# Minibinder variants against a probable nicotinate-nucleotide adenylyltransferase

The target is a probable nicotinate-nucleotide adenylyltransferase from unclassified Betaproteobacteria, and the binder is a 90-residue minibinder.

Target sequence: MRPLGVLGGTFDPVHNAHLELARTALAALDLERVLWIPTGAPRYREPPVAAAPHRVAMLELAIGGEPRYAIDERELAPGGSGYSYDMLASLRSELTGISLVLLMGADQYSKIETWHRWRELPRLCRIAVFARPGWPEPPASVTRVSMPPLAVSGTEIRACIARGDDVSAMLPPAVLDYIRTHHLYGHP

Starting binder sequence: MAIRARRLRFRSKAARLRFLRRLRRRYERLARRRGLSPAEEAFLNRIRAFIIFFSRFRYKPRPGGLGLVISVDEDGNPSVEDTDREEDVR

The predicted pose of the binder on its target:
């Protein structure tokens, strides 16, 4: 059985670095699918700027052309802990007999020791770390994956939009149209 | 090659799920009566995974999707794949 990739994030908004990571993961790891899991109220991070329904709508626009992607909204339900461990444990309990691969960039992995129950994560899933220039290589105990460097982040996109800068190279056109239509991130 | 394959198409997401649930029940009964071979256990586990995936997650099947390919290899081992992910002409 091919493994299931798990890509968590705020997706505020979803952007081309997320899409490149997922595309690379499908091929490099021979994944059955990539499950996109938007977060609701992260415990260790700034709250999302766009409301969850907007972030899900943008995800659907970004990934709707790829049948190997799916969205799991479990982290958007009230009462969620905000911990990736709990999300993965819940998913694991439902998907008996399927291997899970947690997908993350090297920048996220550099902070893995701040994650709730991080030492126990390997009991639930494999960890695949996507290399980024300027970030340390992860240990050999995790799967390392090369991908083209993309200097795109949600924080950068939101700042550019607030200033009126052109972000069309950073995210799919349909997502940008959605942002403009709904006046997200300070767009007039 | 000597593999027998049956391609099934369904009118809706619900119809495919109902079929998978019937198939799961059939193999679960077989497991209780005589047990399952390792290949049959893998087949049942894949059916269970499809049921959870298609019932819990939001996904968009390709046009012409909502299908299953059920195959039996030359050793009699069953397999199942969905058609939602097919890129190639069959």
């Amino acid at each position: 059985m091919r493994p299931l990739g798990v890509l968590g994030g705020t997706f505020d908004p979803v952007h081309n670095a997320h899409l490149e990571l997922a595309r690379t993961a499908l091929a490099a790891l021979d994944l059955e699918r990539v499950l996109w899991i938007p977060t609701g109220a992260p415990r260790y991070r700034e709250p999302p700027v766009a409301a969850a329904p907007h972030r899900v709508a943008m995800l659907e626009l970004a990934i709707g052309g790829e049948p190997r992607y799916a969205i799991d909204e479990r982290e958007l339900a009230p009462g969620g802990s905000g911990y990736s461990y709990d999300m993965l444990a819940s998913l694991r309990s439902e998907l008996t007999g399927i291997s899970l691969v947690l997908l993350m960039g090297a920048d996220q992995y550099s902070k893995i020791e701040t994650w709730h129950r991080w030492r126990e994560l390997p009991r639930l899933c494999r960890i695949a770390v996507f290399a980024r220039p300027g970030w340390p290589e992860p240990p050999a105990s995790v799967t390392r994956v090369s991908m083209p460097p993309l200097a795109v982040s949600g924080t950068e996109i939101r700042a550019c939009i607030a200033r009126g800068d052109d972000v069309s190279a950073m995210l799919p056109p349909a997502v940008l149209d959605y942002i403009r239509t709904h006046h997200l991130y300070g767009h007039p | 090659m000597a593999i027998r394959a049956r391609r099934l198409r369904f009118r809706s997401k619900a119809a495919r799920l109902r079929f998978l649930r019937r198939l799961r029940r059939r193999y679960e009964r077989l497991a209780r009566r005589r047990g399952l071979s390792p290949a049959e256990e893998a087949f049942l586990n894949r059916i269970r995974a499809f049921i959870i995936f298609f019932s819990r997650f939001r996904y968009k099947p390709r046009p012409g999707g909502l299908g299953l390919v059920i195959s039996v290899d030359e050793d009699g081992n069953p397999s199942v794949e969905d058609t939602d992910r097919e890129e190639d002409v069959r």

The site on the target spans strand residues L35 and Y69 to D72, along with neighboring helices and loops. It mixes nonpolar side chains such as L91, L95 and I98 with charged ones such as E32, R33, E60 and E94. The binder meets it with its second helix, the following loop and a stretch near its C-terminus.

All structures here are modeled, so every effect on binding is a prediction rather than a measurement. Each design makes one swap in the baseline, the best design up to that point.

## The loop after helix 2 and the C-terminal tail

With K60H in the binder's loop, predicted affinity is about the same. The lysine only grazes target G64 and P67, while histidine rests against G64 and hydrogen-bonds to target E60. These contacts bring no clear benefit, and the starting design remains the baseline.

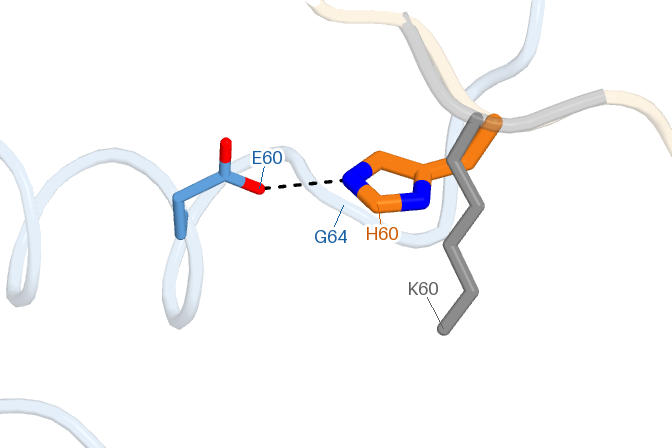
Binder swap K60H, with the old side chain in gray, the new one in orange, and target E60 and G64 in blue. Dashes in these pictures mark polar contacts in a single prediction; a bond that most other predictions lack is treated as absent in the text.

R85T, in the binder's tail, increases predicted affinity. Arginine lies against target E32, R33 and R68, with a salt bridge to E32 and a hydrogen bond to its backbone, but it also sits near the positive charges of target R2 and R33. The small, neutral threonine settles against target P67 and R68. Relief from repulsion may outweigh the lost polar bonds. This design becomes the baseline.

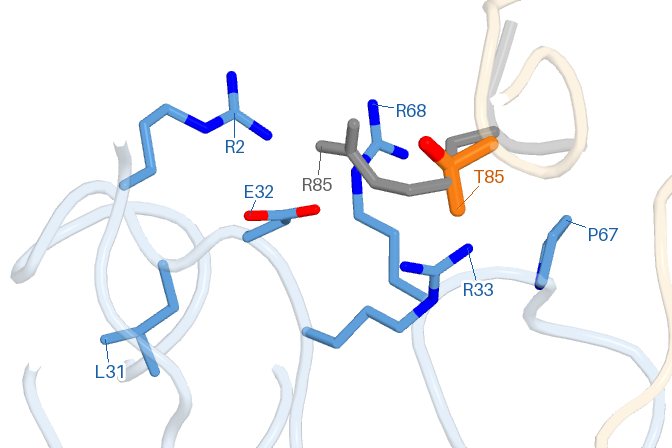
Binder swap R85T beside target R2, E32, R33, P67 and R68.

Back in the loop, K60F gives much higher predicted affinity. Where lysine hardly reaches the surface, phenylalanine fits against target E60, I63, G64, Y69 and I71. The ring probably buries the nonpolar surface around I63 and I71, which neither lysine nor the smaller, more polar histidine engages. F60 joins T85 in the baseline.

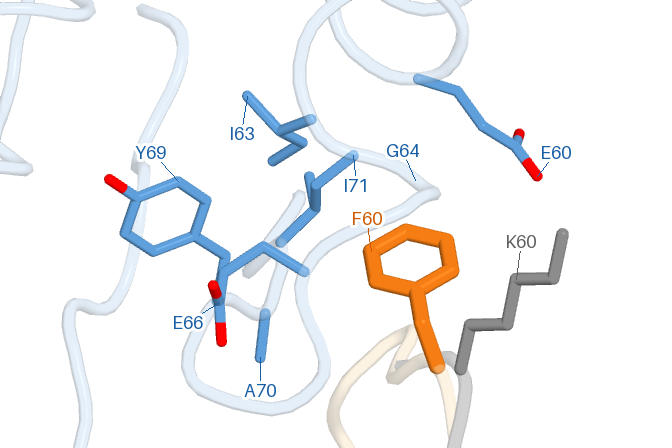
Binder swap K60F among target E60, I63, G64, Y69 and I71.

Predicted affinity decreases sharply with the neighboring swap, Y59K. Neither side chain makes much contact: tyrosine skims target Y69 and A70, and lysine skims target E60. However, binder R58 loses its packing and backbone hydrogen bond with target I71, and binder F60 loses target Y69. The tyrosine may therefore hold the loop in shape for its neighbors, and it stays.

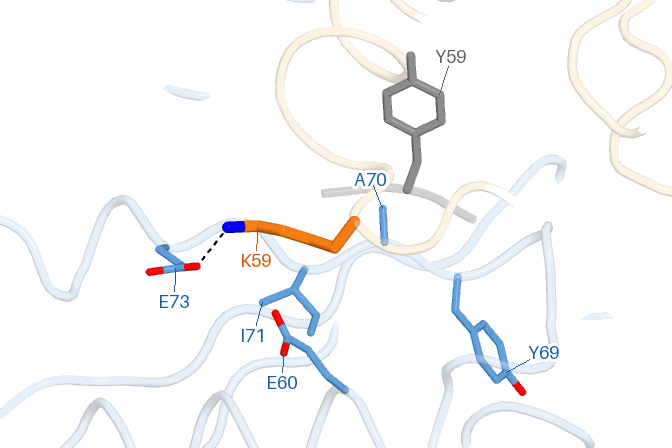
Binder swap Y59K near target E60, Y69, A70 and I71.

For F60I, predicted affinity is much lower. Isoleucine trades the ring's broad contact for a glancing approach to target G64 and P67, and binder T85 also parts from P67. Nonpolar character alone seems insufficient, as a short, branched side chain lacks the reach and flat face of phenylalanine. The baseline keeps F60.

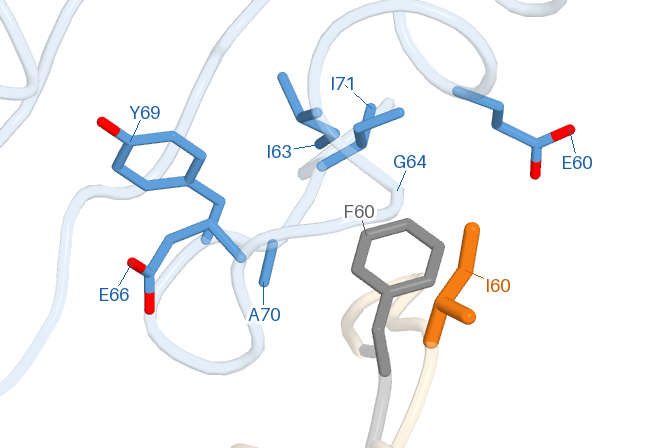
Binder swap F60I with target E60, I63, G64, Y69 and I71.

T85R, which restores the original tail residue, decreases predicted affinity. Arginine regains its salt bridge and hydrogen bond with target E32, but gives up target P67 and again approaches the positive target R2. Binder A49 also loses touch with target I98. Threonine is thus preferred with either lysine or phenylalanine at binder position 60, and it is retained.

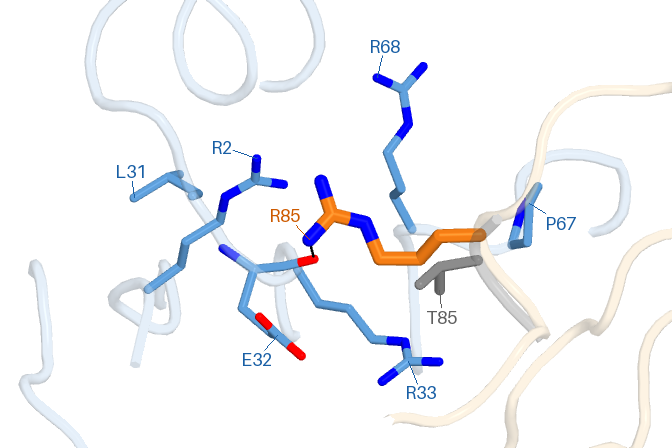
Binder swap T85R beside target R2, E32, P67 and R68.

## Helix 2 opposite the target's N-terminus

Predicted affinity is higher with A49F, on the binder's second helix. Alanine touches only target I98, whereas phenylalanine also extends to target M1 and E32, and binder R46 loses its own contact with M1. The larger side chain probably fills space that alanine leaves open. F49 is carried into the baseline.

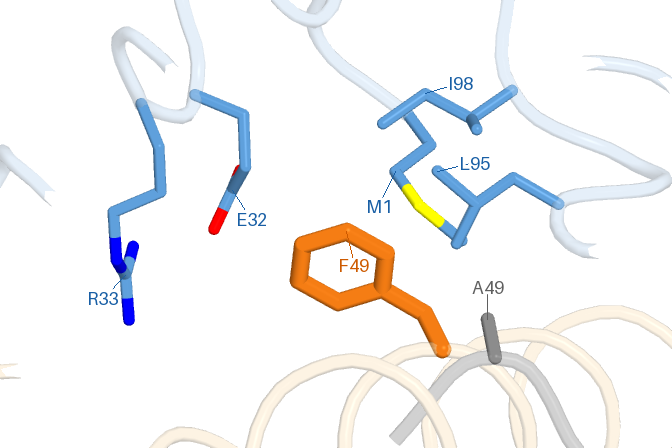
Binder swap A49F facing target M1, E32 and I98.

At the same position, F49G lowers predicted affinity. Glycine has no side chain to replace the ring against target M1, E32 and I98, and the return of binder R46 to M1 does not compensate. Lost packing is the likely cause, though glycine can also destabilize a helix. F49 stays.

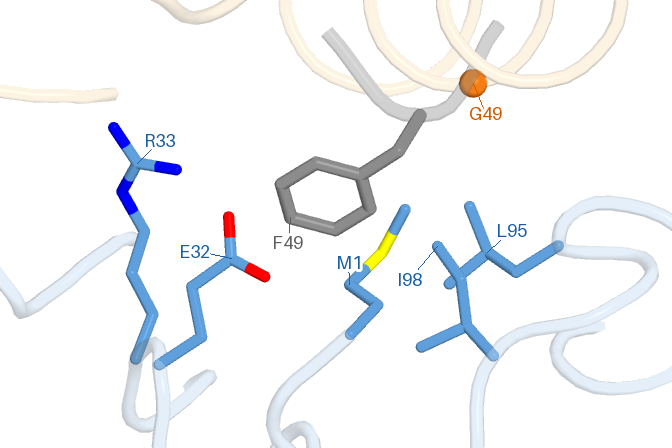
Binder swap F49G facing target M1, E32 and I98.

## The junction of helix 2 and the loop

F57Y, at the start of the binder's loop, leaves predicted affinity essentially unchanged. Phenylalanine nestles among target L35, D72, L91 and L95. Tyrosine keeps L35 and D72 but exchanges the other leucines for a hydrogen bond to target E94, apparently an even trade. The baseline retains F57.

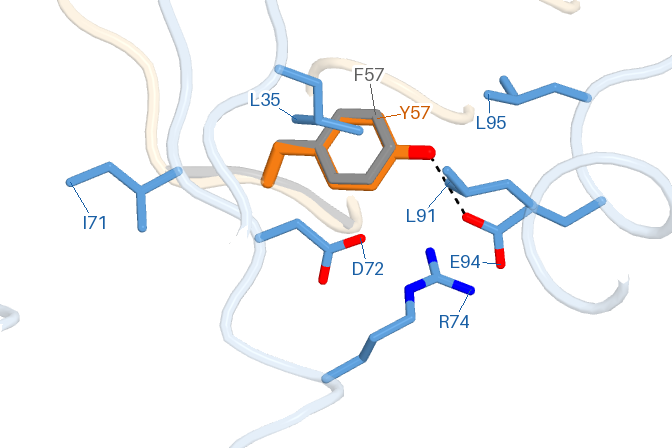
Binder swap F57Y among target L35, D72, L91, E94 and L95.

Predicted affinity holds steady with I52V in helix 2. In the baseline, isoleucine leans on target L95, and valine touches both L95 and target E94. The smaller branched side chain appears to serve equally well, and the swap is not carried forward.

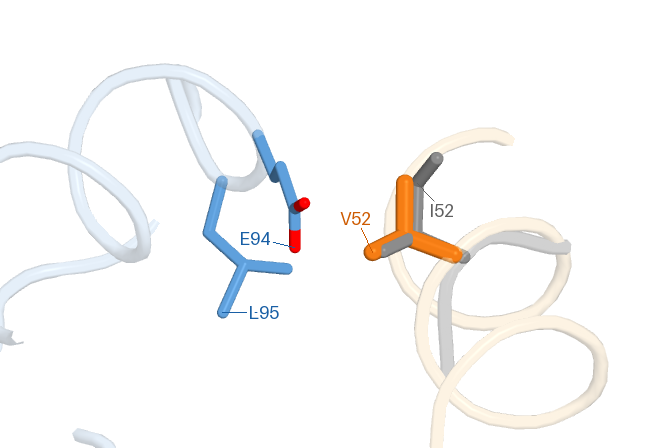
Binder swap I52V next to target E94 and L95.

R56K, a turn further along the helix, makes little difference to predicted affinity. Both residues form a salt bridge with target E94, which may explain the tie. Lysine also avoids arginine's close approach to the positive target R74, without evident gain. The binder keeps R56.

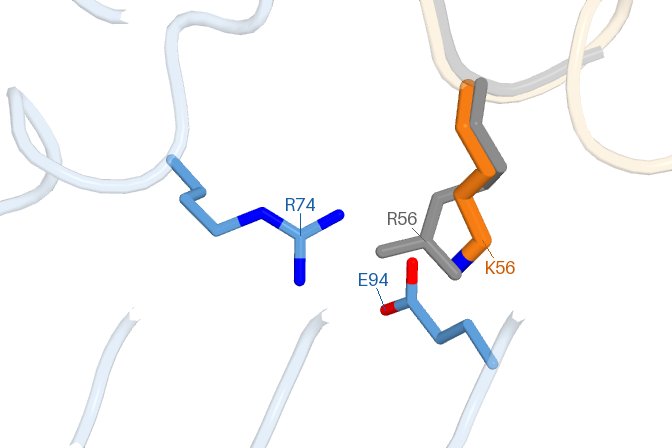
Binder swap R56K next to target R74 and E94.

With F57E, predicted affinity decreases steeply. Glutamate loses the ring's contacts and only brushes target Y69 and A70, and the binder shifts on the target. Binder R58 loses its backbone hydrogen bond to target I71, and binder F60 separates from target E60 and I63. New contacts from helix 2 do not make up for this. A negative charge is probably unwelcome among the target's leucines and beside its acidic D72. The baseline is unchanged.

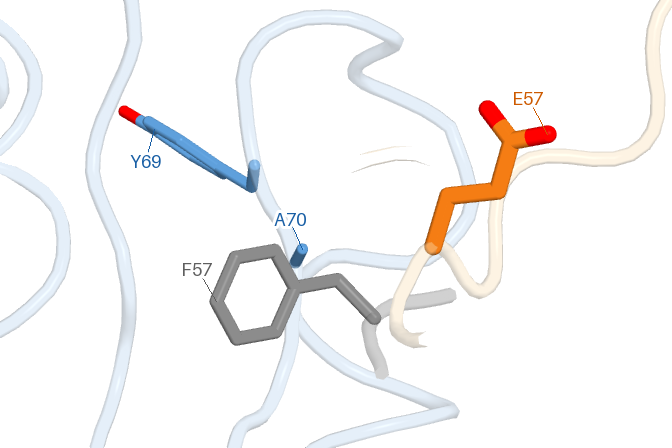
Binder swap F57E near target Y69 and A70, with the old binder superimposed on the new pose.

The F57N design has lower predicted affinity than the baseline. Asparagine touches target A70 in place of L35, D72, L91 and L95, and binder F49 loses target E32. The penalty is smaller than for glutamate, plausibly because asparagine forfeits the aromatic packing without adding a charge. F57 again stays.

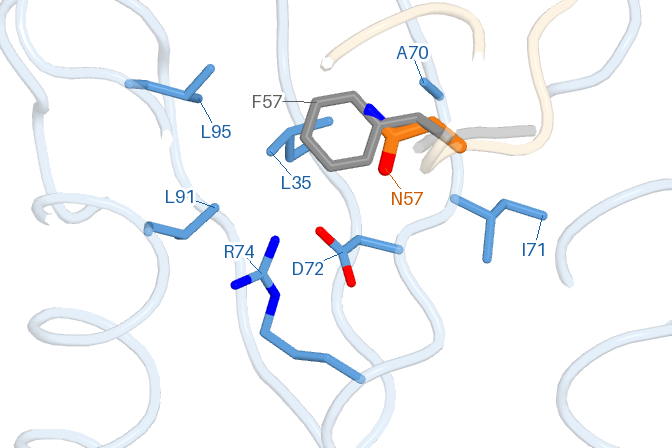
Binder swap F57N with target L35, A70, D72, L91 and L95.

## Helix 2 beside target R33

After F50Y, predicted affinity is about level with the baseline. Phenylalanine makes only marginal contact with target R33, and tyrosine has no persistent partner on the target. The added hydroxyl seems to have little to act on, and the swap is not adopted.

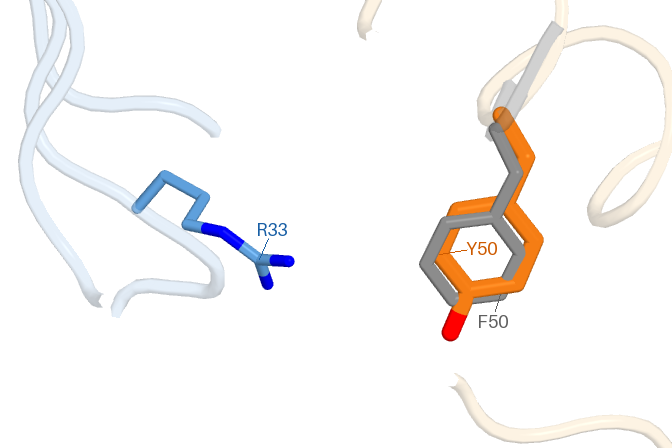
Binder swap F50Y near target R33.

F50L produces no appreciable change in predicted affinity. Leucine gives up the faint contact with target R33, while binder R46 picks up target M1 and binder F49 picks up target L95. Position 50 appears peripheral to the interface, and the binder keeps F50.

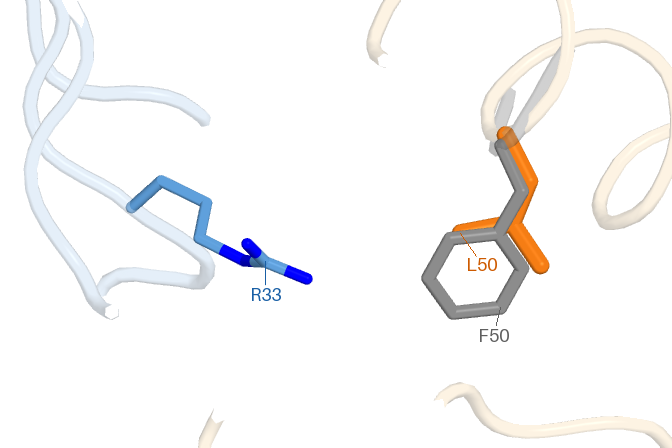
Binder swap F50L near target R33.

## The interface as a whole

The best design combines A49F, K60F and R85T. Its predicted affinity is much higher than that of the starting design, and its interface is modeled with confidence.

Final binder sequence: MAIRARRLRFRSKAARLRFLRRLRRRYERLARRRGLSPAEEAFLNRIRFFIIFFSRFRYFPRPGGLGLVISVDEDGNPSVEDTDTEEDVR

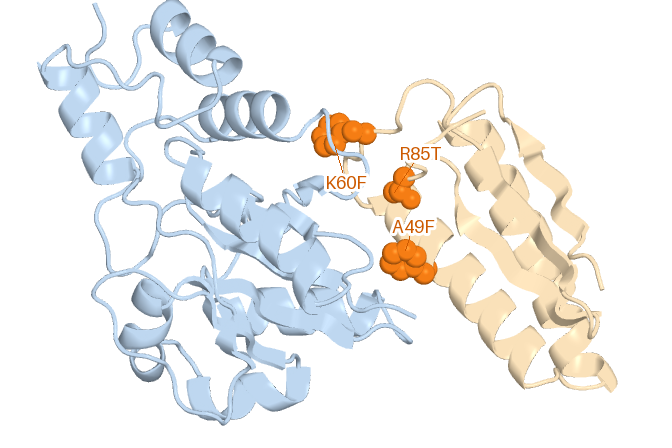
The final complex, with the target in pale blue, the binder in pale orange, and the side chains from A49F, K60F and R85T as orange spheres.

The predictions favor aromatic side chains at binder positions 49, 57 and 60. F60 covers the patch around target I63, Y69 and I71, and F49 spans target M1, E32 and I98. At position 57, either phenylalanine or tyrosine suits the surface at target L35 and D72. Binder Y59 is worth keeping despite its scant contact, probably because it supports the backbone hydrogen bond from binder R58 to target I71. In the tail, neutral threonine is favored over arginine at position 85.

Salt bridges surround this packing. Binder position 56 pairs with target E94 as either arginine or lysine. Binder R46 pairs with target E32, binder R58 with target E60 and E73, and binder D82 with target R33, although no swap tests these residues or the packing of binder F53 on target R33 and A70. Binder positions 50 and 52 tolerate the conservative swaps tried.

The predictions most strongly disfavor glutamate at binder position 57, lysine at 59, and isoleucine or lysine at 60, where histidine does no better than lysine. They also argue against asparagine at 57, alanine or glycine at 49, and arginine at 85 beside the target's positive R2.